# Nanobody substitutions against a Rieske domain-containing protein

The target was a Rieske domain-containing protein from *Candidatus* Schekmanbacteria, or possibly one domain of it.

Target sequence: MRRRTFLDYCIGGGVTAWAVLTAYTGLAFLWPTKSSTTEEGSEGTTIALSEIPVGNASKISYKGKPTIVVHTQEGVFALSAICPHLGCLVNWHPDEKQIACPCHAAKFDLRGNVLGGPSPGPLESYKAEIINDQIKIG

Starting nanobody (VHH), numbered sequentially along the chain: EVKLVESGGGLVQPGGSLRLSCAASGSISIGLAMGWYRQTPGKQRDLVADIISDGRTEYGDSVKGRFTISRDNTKNTVYLQMNSLKPEDTAVYYCYGVGDDKEAYWGQGTQVTVSS

Co-folded model of the target and the binder:
């Protein structure tokens, strides 16, 4: 066996192993996880639009996570309400059009991006849309 | 393991009062925020009140002026004093806390029923 032929086998074997592990990991990530069926936030949680007037926000639970839902003239937005800094729940500040953590003044936009303060990362954003006078999340 | 144990629910007449308690224990420290959500059948769980370890509070609009949240940091326990109860306050009340892992932990819930 020539050295080049041996190297080809090693490279081919390594690429194949990496491809199998990547596919397995990706498939496992995409596979639905078993979830509890208690009456917590269900898949596609809905809220009556009238419960959150324009300019206001409400904090709900979505899939067992504290979630802030904000209604603006541009639409509705749903984000994790847990501040990544120390775990306080965030609030909506309509005058500044910002989401802020009351504990250490971390600030976020409606997409969850950090605008200021000590947060090490963004708020997780969820899909939210208005359908038939309901806010549907997810 | 983190455990949140609620107590104090029950049946009460309109205009009555109840006091809920929730004690947190376990291997993960509950961080700065503790509080209460409630859920009526067919609706998602909504914030009732929360309290930060330094004593700052927040209330849902429908309960402001009627409910008071308080916290004993030495017992890692949160209390909800519910006054002037209305039939629309009927729900399962869930205690929550956010752990040092930034995850929400929930109690099993306590039923509060306000009816004549």
């Amino acid at each position: 066996m020539r050295r080049r032929t041996f190297l080809d086998y090693c490279i081919g074997g390594g690429v194949t192993a990496w491809a199998v592990l990547t596919a397995y990991t990706g498939l496992a990530f995409l596979w639905p996880t078993k979830s509890s069926t208690t009456e917590e936030g269900s898949e596609g949680t809905t809220i009556a639009l009238s419960e959150i007037p324009v300019g206001n926000a409400s904090k709900i639970s979505y899939k067992g996570k504290p979630t802030i839902v904000v209604h603006t003239q541009e639409g509705v937005f749903a984000l994790s309400a847990i501040c990544p800094h120390l775990g306080c729940l965030v609030n909506w500040h309509p005058d500044e059009k910002q989401i802020a953590c009351p504990c250490h003044a971390a600030k976020f936009d409606l997409r969850g991006n950090v605008l200021g303060g000590p947060s090490p990362g963004p708020l997780e954003s969820y899909k939210a849309e208005i359908i038939n006078d309901q806010i549907k999340i997810g | 393991e983190v455990k949140l144990v609620e107590s104090g629910g029950g049946l009460v007449q309109p205009g009555g009062s109840l006091r809920l308690s929730c004690a947190a224990s376990g291997s993960i420290s509950i961080g700065l925020a503790m509080g209460w959500y409630r859920q009526t059948p067919g609706k998602q769980r909504d914030l009732v009140a929360d309290i930060i370890s330094d004593g700052r509070t927040e209330y849902g609009d429908s309960v402001k002026g009627r409910f008071t949240i308080s916290r004993d940091n030495t017992k890692n326990t949160v209390y909800l004093q519910m006054n002037s109860l209305k039939p629309e306050d009927t729900a399962v009340y869930y205690c929550y806390g956010v752990g040092d892992d930034k995850e929400a932990y929930w109690g099993q819930g306590t039923q509060v029923t306000v009816s004549s």

All structures and outcomes described here were computed, and none was measured.

## 1. L32→A

Following L32→A, the binder was predicted to hold the target about as tightly as the parent, here the starting design. The leucine in CDR1 had rested against target loop residues L86, C88 and C103, whereas the shorter alanine reached only C88. Binder K102 picked up a contact with target G87. The leucine's extra reach apparently contributed little, and the parent was kept.

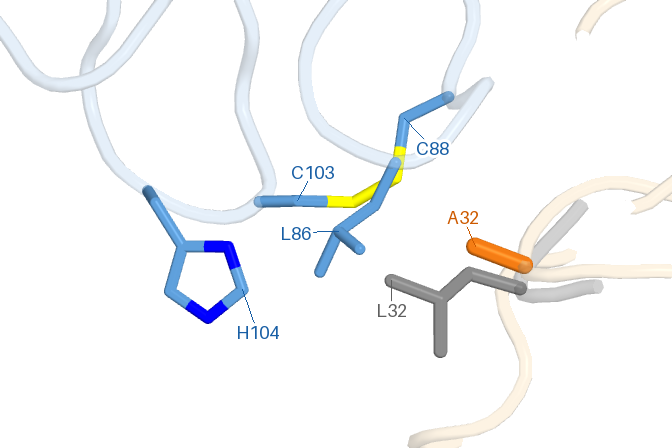
L32→A beside target L86, C88, C103 and H104, with the old side chain in gray, the new one in orange and target residues in blue. Each close-up shows one of several predicted models, with close polar atoms joined by dashes; the text counts only contacts that most of the models share.

## 2. L32→M

L32→M seemed to enhance predicted affinity. Methionine met the same target residues as leucine, L86, C88 and C103, while binder Y37 gained a contact with target P66 and binder D50 with target L89. A flexible, unbranched side chain may have fitted this leucine- and cysteine-lined surface more comfortably, although the unchanged partners left the reason uncertain. This candidate became the parent.

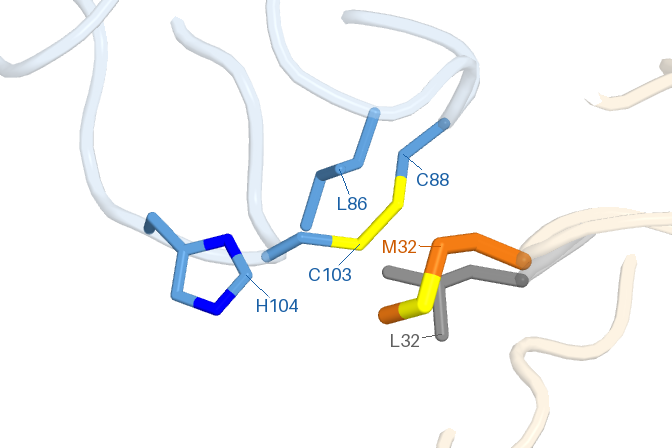
L32→M with target L86, C88, C103 and H104.

## 3. I52→L + R56→K

Taken together, I52→L + R56→K appeared to disfavor binding in the model. In CDR2, isoleucine had lain against target C103, but leucine only grazed C88, L89, P102 and C103. Arginine's hydrogen bond to the backbone of target P102 gave way to a faint lysine contact. Binder Y37 also lost its hydrogen bond to the target I60 backbone, despite small gains by binder M32, A33 and E58. A looser CDR2 may have explained the decline, but neither substitution could be blamed individually. The parent was retained.

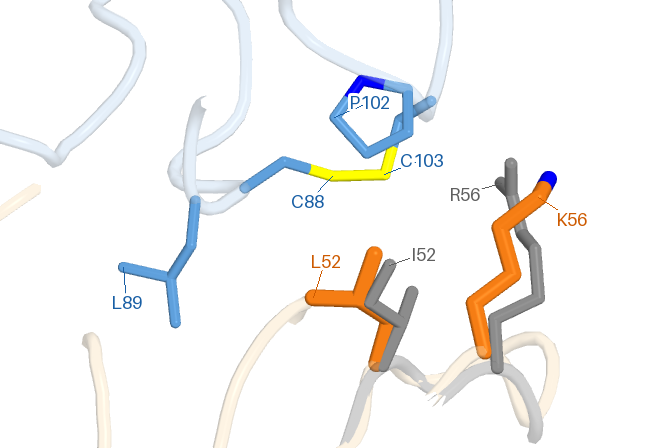
I52→L + R56→K with target C88, L89, P102 and C103, the old binder laid onto the new pose.

## 4. R56→K + K102→V

The R56→K + K102→V candidate's predicted engagement with the target faded sharply. In the parent, binder R56 had hydrogen-bonded to the target P102 backbone, and K102 in CDR3 had lain along target P84 and L86. The candidate could not be placed reliably on the target, so its contacts were unknown. Valine lacks lysine's reach and charge, which may have mattered, but the two changes could not be separated. Neither was kept.

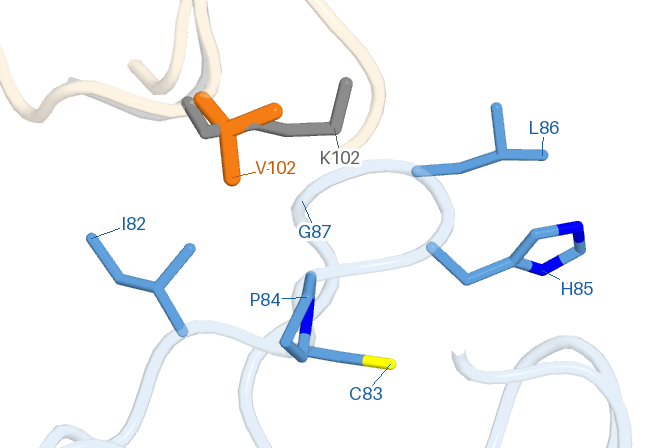
K102→V with target I82, C83, P84, H85, L86 and G87.

## 5. E58→D + Y96→L

It seemed that E58→D + Y96→L left predicted affinity higher. The shorter aspartate in CDR2 preserved the salt bridge to target K59, and binder D50 formed one with the same lysine. In CDR3, position 96 moved from target L89 to P66, a nonpolar partner suited to leucine, while binder A33 gained contact with L89. Binder Y37 gave up its contacts with target S61 and P66 and a hydrogen bond to the I60 backbone.

Removing the bulky tyrosine may have let the binder settle differently around L89 and K59, although the credit belonged to the pair. Both substitutions joined M32 in the new parent.

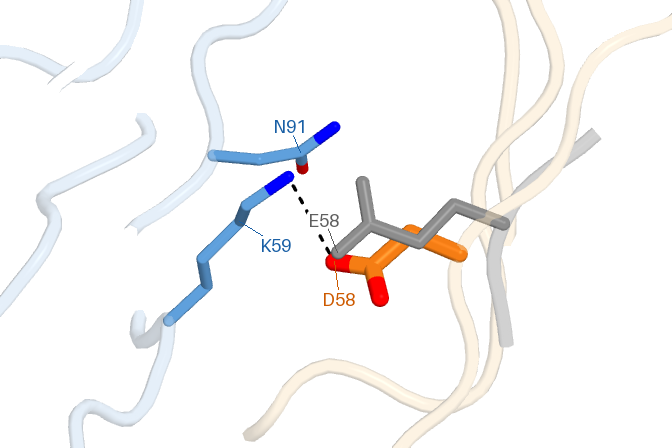
E58→D with target K59 and N91.

## 6. I52→L

With I52→L swapped in, the candidate was expected to bind much like the parent. Isoleucine had touched target P102 and C103, and leucine kept only P102. Either isomer seemed adequate at this nonpolar spot. The decline in candidate 3 therefore more probably involved R56→K or the combination, though that parent had been different. I52 was retained.

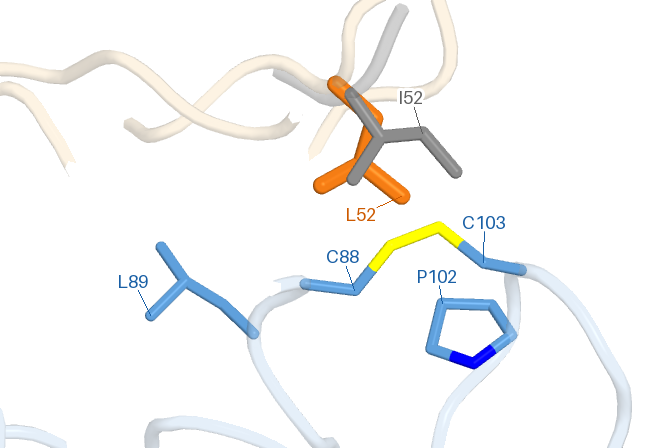
I52→L with target C88, L89, P102 and C103.

## 7. A33→Y + L96→Y

Following A33→Y + L96→Y, the binder was predicted to hold the target far less tightly. Alanine in CDR1 had touched target L89. Its replacement touched both C88 and L89 and hydrogen-bonded to the L89 backbone, while the restored Y96 left target P66 for L89. Binder W106 gained P66, but D50 lost L89 and V98 lost target I82. Two aromatic rings converging on one leucine may have displaced their neighbors at a cost the new hydrogen bond could not repay. The parent was unchanged.

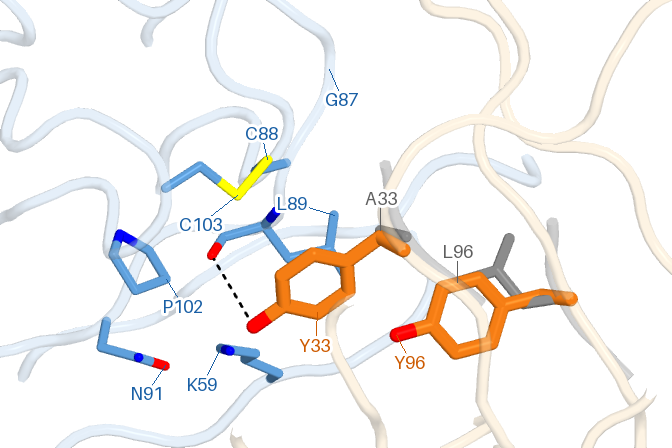
A33→Y + L96→Y with target K59, G87, C88, L89, N91, P102 and C103.

## 8. D50→H

D50→H seemed to diminish predicted affinity. Histidine preserved this CDR2 position's contact with target L89 but lost the salt bridge to target K59. Since histidine is mostly uncharged at neutral pH, it offers a lysine no comparable partner. With only one residue changed, the result pointed fairly directly to the value of a negative charge here, and D50 was kept.

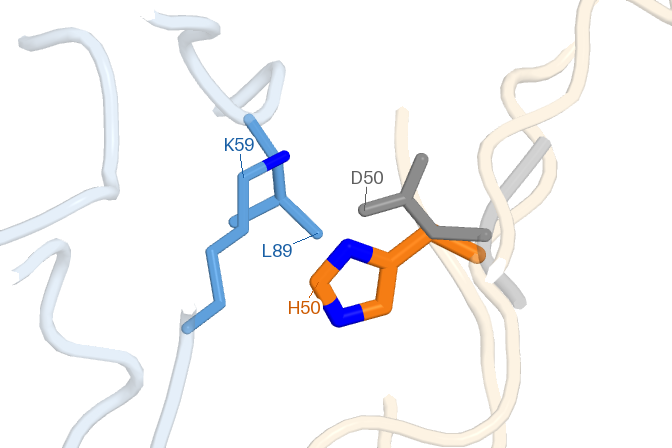
D50→H with target K59 and L89.

## 9. M32→L

Taken on its own, the reversion M32→L appeared neutral for predicted binding. Leucine maintained the contacts with target L86, C88 and C103 and dropped only G87. The advantage of methionine in candidate 2 thus did not reappear alongside D58 and L96, suggesting that it depended on the surrounding residues. M32 stayed in the parent.

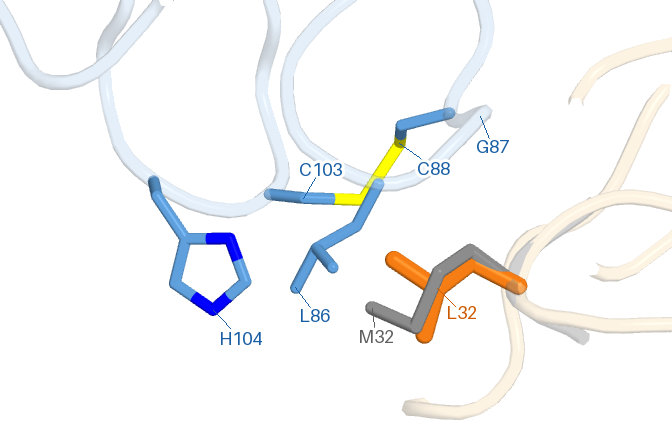
M32→L with target L86, G87, C88, C103 and H104.

## 10. M32→K + L96→Y

The M32→K + L96→Y candidate's modelled engagement with the target fell steeply. Lysine still reached target L86 and C88 but not G87 or C103. Tyrosine again exchanged target P66 for L89, which binder A33 ceased to touch. New contacts from binder Y37, Q44 and K102 to target S61, I47 and G87, respectively, did not compensate.

A charge may have been poorly accommodated beside the nonpolar residues facing position 32. However, L96→Y was shared with the similarly poor candidate 7 and was also a suspect. Neither substitution was carried forward.

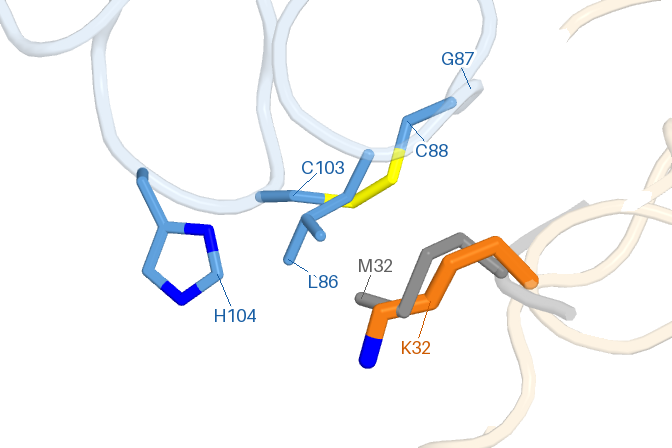
M32→K with target L86, G87, C88, C103 and H104.

## 11. D58→M

It seemed that D58→M left predicted affinity where it had been. Methionine gave up the salt bridge to target K59 and lay against target N91. In contrast to position 50, position 58 could evidently spare its charge, perhaps because binder D50 remained available to the lysine or because the new contact offset the loss. The parent kept D58.

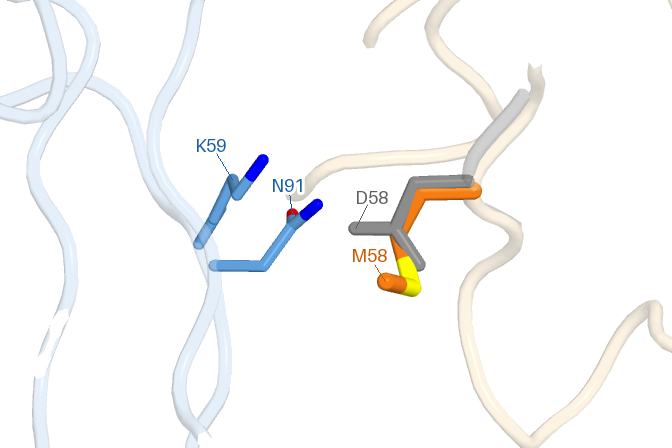
D58→M with target K59 and N91.

## 12. V98→S

With V98→S in place, the candidate was expected to bind about as well as the parent. Valine in CDR3 had nestled against target I82 and G87, whereas serine's hydroxyl hydrogen-bonded to the G87 backbone. Binder K102 shifted from target L86 to I82. A small polar residue could apparently trade nonpolar contact for a backbone bond at little net cost. V98 was retained.

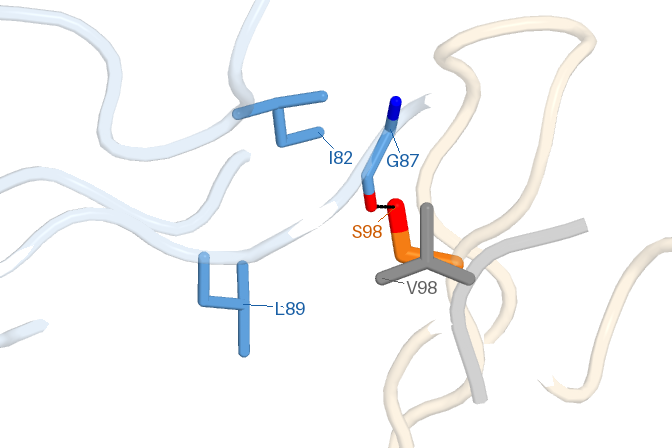
V98→S with target I82, G87 and L89.

## 13. V98→F + K102→T

Following V98→F + K102→T, the binder was predicted to hold the target less tightly. Phenylalanine kept target I82 but exchanged G87 for L89. Lysine had lain along target P84 and L86 and hydrogen-bonded to the P84 backbone, whereas threonine made no lasting contact. Binder M32 also came away from target L86, C88 and C103, although binder Y37 regained target S61. The large ring, the shortened residue 102, or both may have loosened the hold on these loops. The parent was kept.

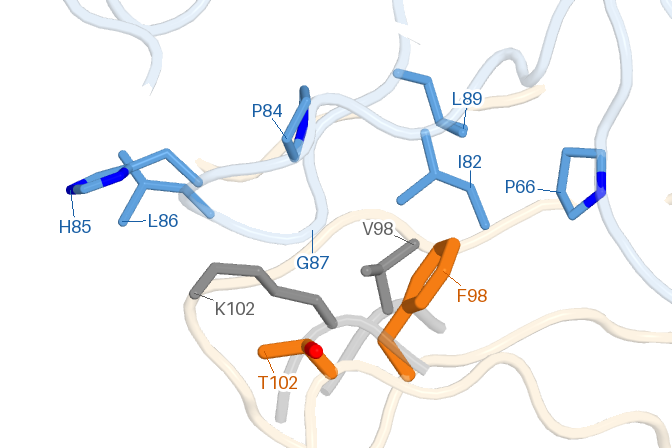
V98→F + K102→T with target P66, I82, P84, H85, L86, G87 and L89.

## 14. M32→D + V98→L

M32→D + V98→L seemed to lower predicted affinity. Aspartate touched only target C103, abandoning L86, G87 and C88. Leucine, like phenylalanine before it, touched target I82 and L89 instead of I82 and G87. Because alanine had been tolerated at position 32 in the starting design, an unpartnered charge was a likelier problem than lost contact alone. Added bulk at position 98 could equally have contributed, and neither change was adopted.

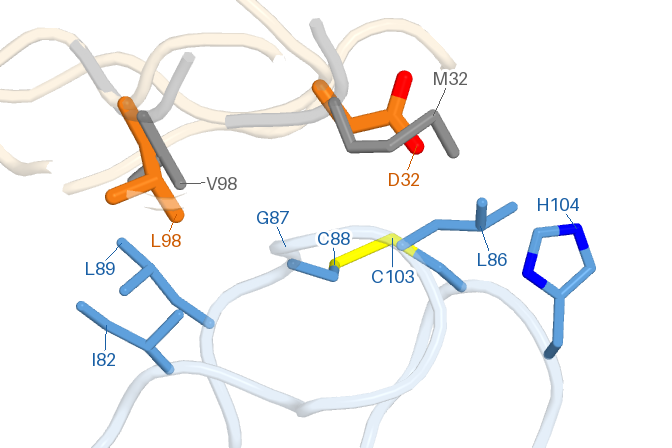
M32→D + V98→L with target I82, L86, G87, C88, L89, C103 and H104.

## 15. R56→G

Taken on its own, R56→G appeared to make no difference to predicted binding. Arginine had touched target P102 and hydrogen-bonded to its backbone, while glycine made no persistent contact. That bond therefore seemed dispensable in this parent, and its loss alone was an unconvincing explanation for candidates 3 and 4. R56 remained.

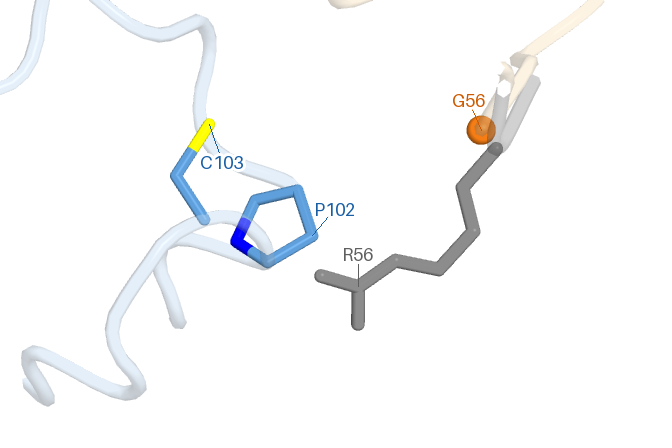
R56→G with target P102 and C103.

## 16. R56→E

The R56→E candidate's predicted engagement with the target remained steady. Glutamate still touched target P102, though without the backbone hydrogen bond. Tolerance of both side-chain removal and charge reversal suggested that position 56 was peripheral, and shifted suspicion for candidate 4 toward K102→V. The parent was again retained.

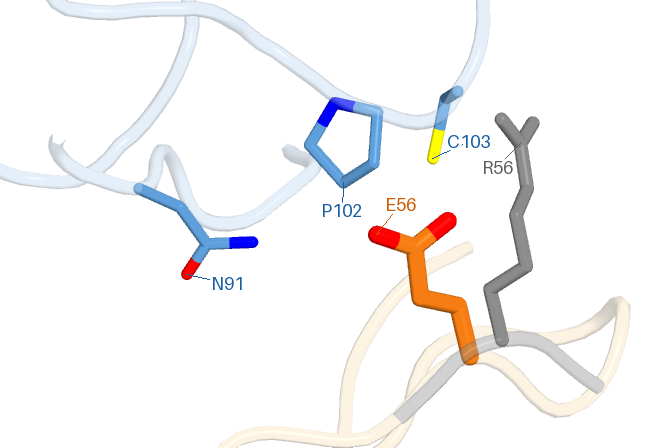
R56→E with target N91, P102 and C103.

## 17. K102→V + A104→D

It seemed that K102→V + A104→D left predicted affinity much lower. In the parent's CDR3, K102 had engaged target P84 and L86, and A104 had sat against target P66. As with the earlier K102→V candidate, no trustworthy binding arrangement emerged. The recurrence implicated the loss of lysine, although placing a carboxylate against a nonpolar proline could also have been costly. Neither substitution was kept.

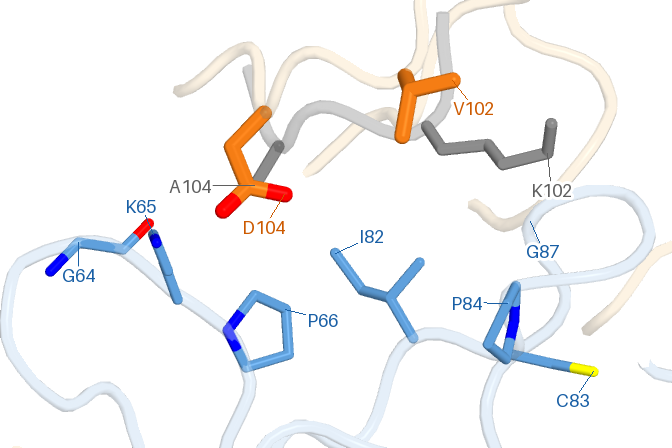
K102→V + A104→D with target G64, K65, P66, I82, C83, P84 and G87, the variant laid onto the earlier design's pose.

## What the predictions favored

The best design was candidate 5, which differed from the start by L32→M + E58→D + Y96→L. It was predicted to bind better than the starting nanobody, with moderate confidence in its modelled interface.

Final sequence: EVKLVESGGGLVQPGGSLRLSCAASGSISIGMAMGWYRQTPGKQRDLVADIISDGRTDYGDSVKGRFTISRDNTKNTVYLQMNSLKPEDTAVYYCLGVGDDKEAYWGQGTQVTVSS

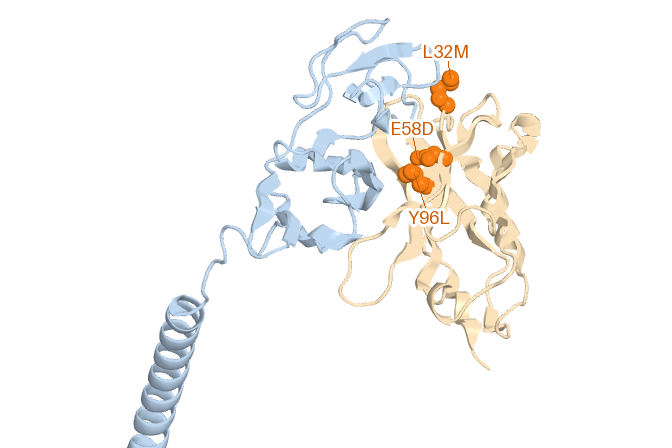
The final complex, with the target in pale blue, the binder in pale orange and side chains differing from the start as orange spheres.

The binder's framework provided an extended contact along the target's K59–S61 strand, where binder L47 and R45 made backbone-to-backbone hydrogen bonds with K59 and S61. Binder Y37 and Q44 met target I60, W106 hydrogen-bonded to the target G64 backbone, and K43 formed a salt bridge with target E51. None of these binder positions was varied, so their side-chain requirements remained untested.

In the binder's loops, the predictions favored an acidic residue at position 50, facing target K59, and a long lysine at 102, reaching target P84 and L86. They also favored leucine over tyrosine at 96, near target P66, and an uncharged residue at 32, with methionine at least as good as leucine. Small side chains suited position 98 (valine or serine), and the best design kept alanine at 33 and 104. Positions 52, 56 and 58 tolerated the single substitutions tried.

The clearest change to avoid was replacing binder D50 with histidine. The predictions also argued against shortening K102, crowding target L89 with bulky residues from binder positions 33, 96 or 98, and introducing a charge at 32 or 104. Those cautions were less certain, because each came from substitutions made in pairs.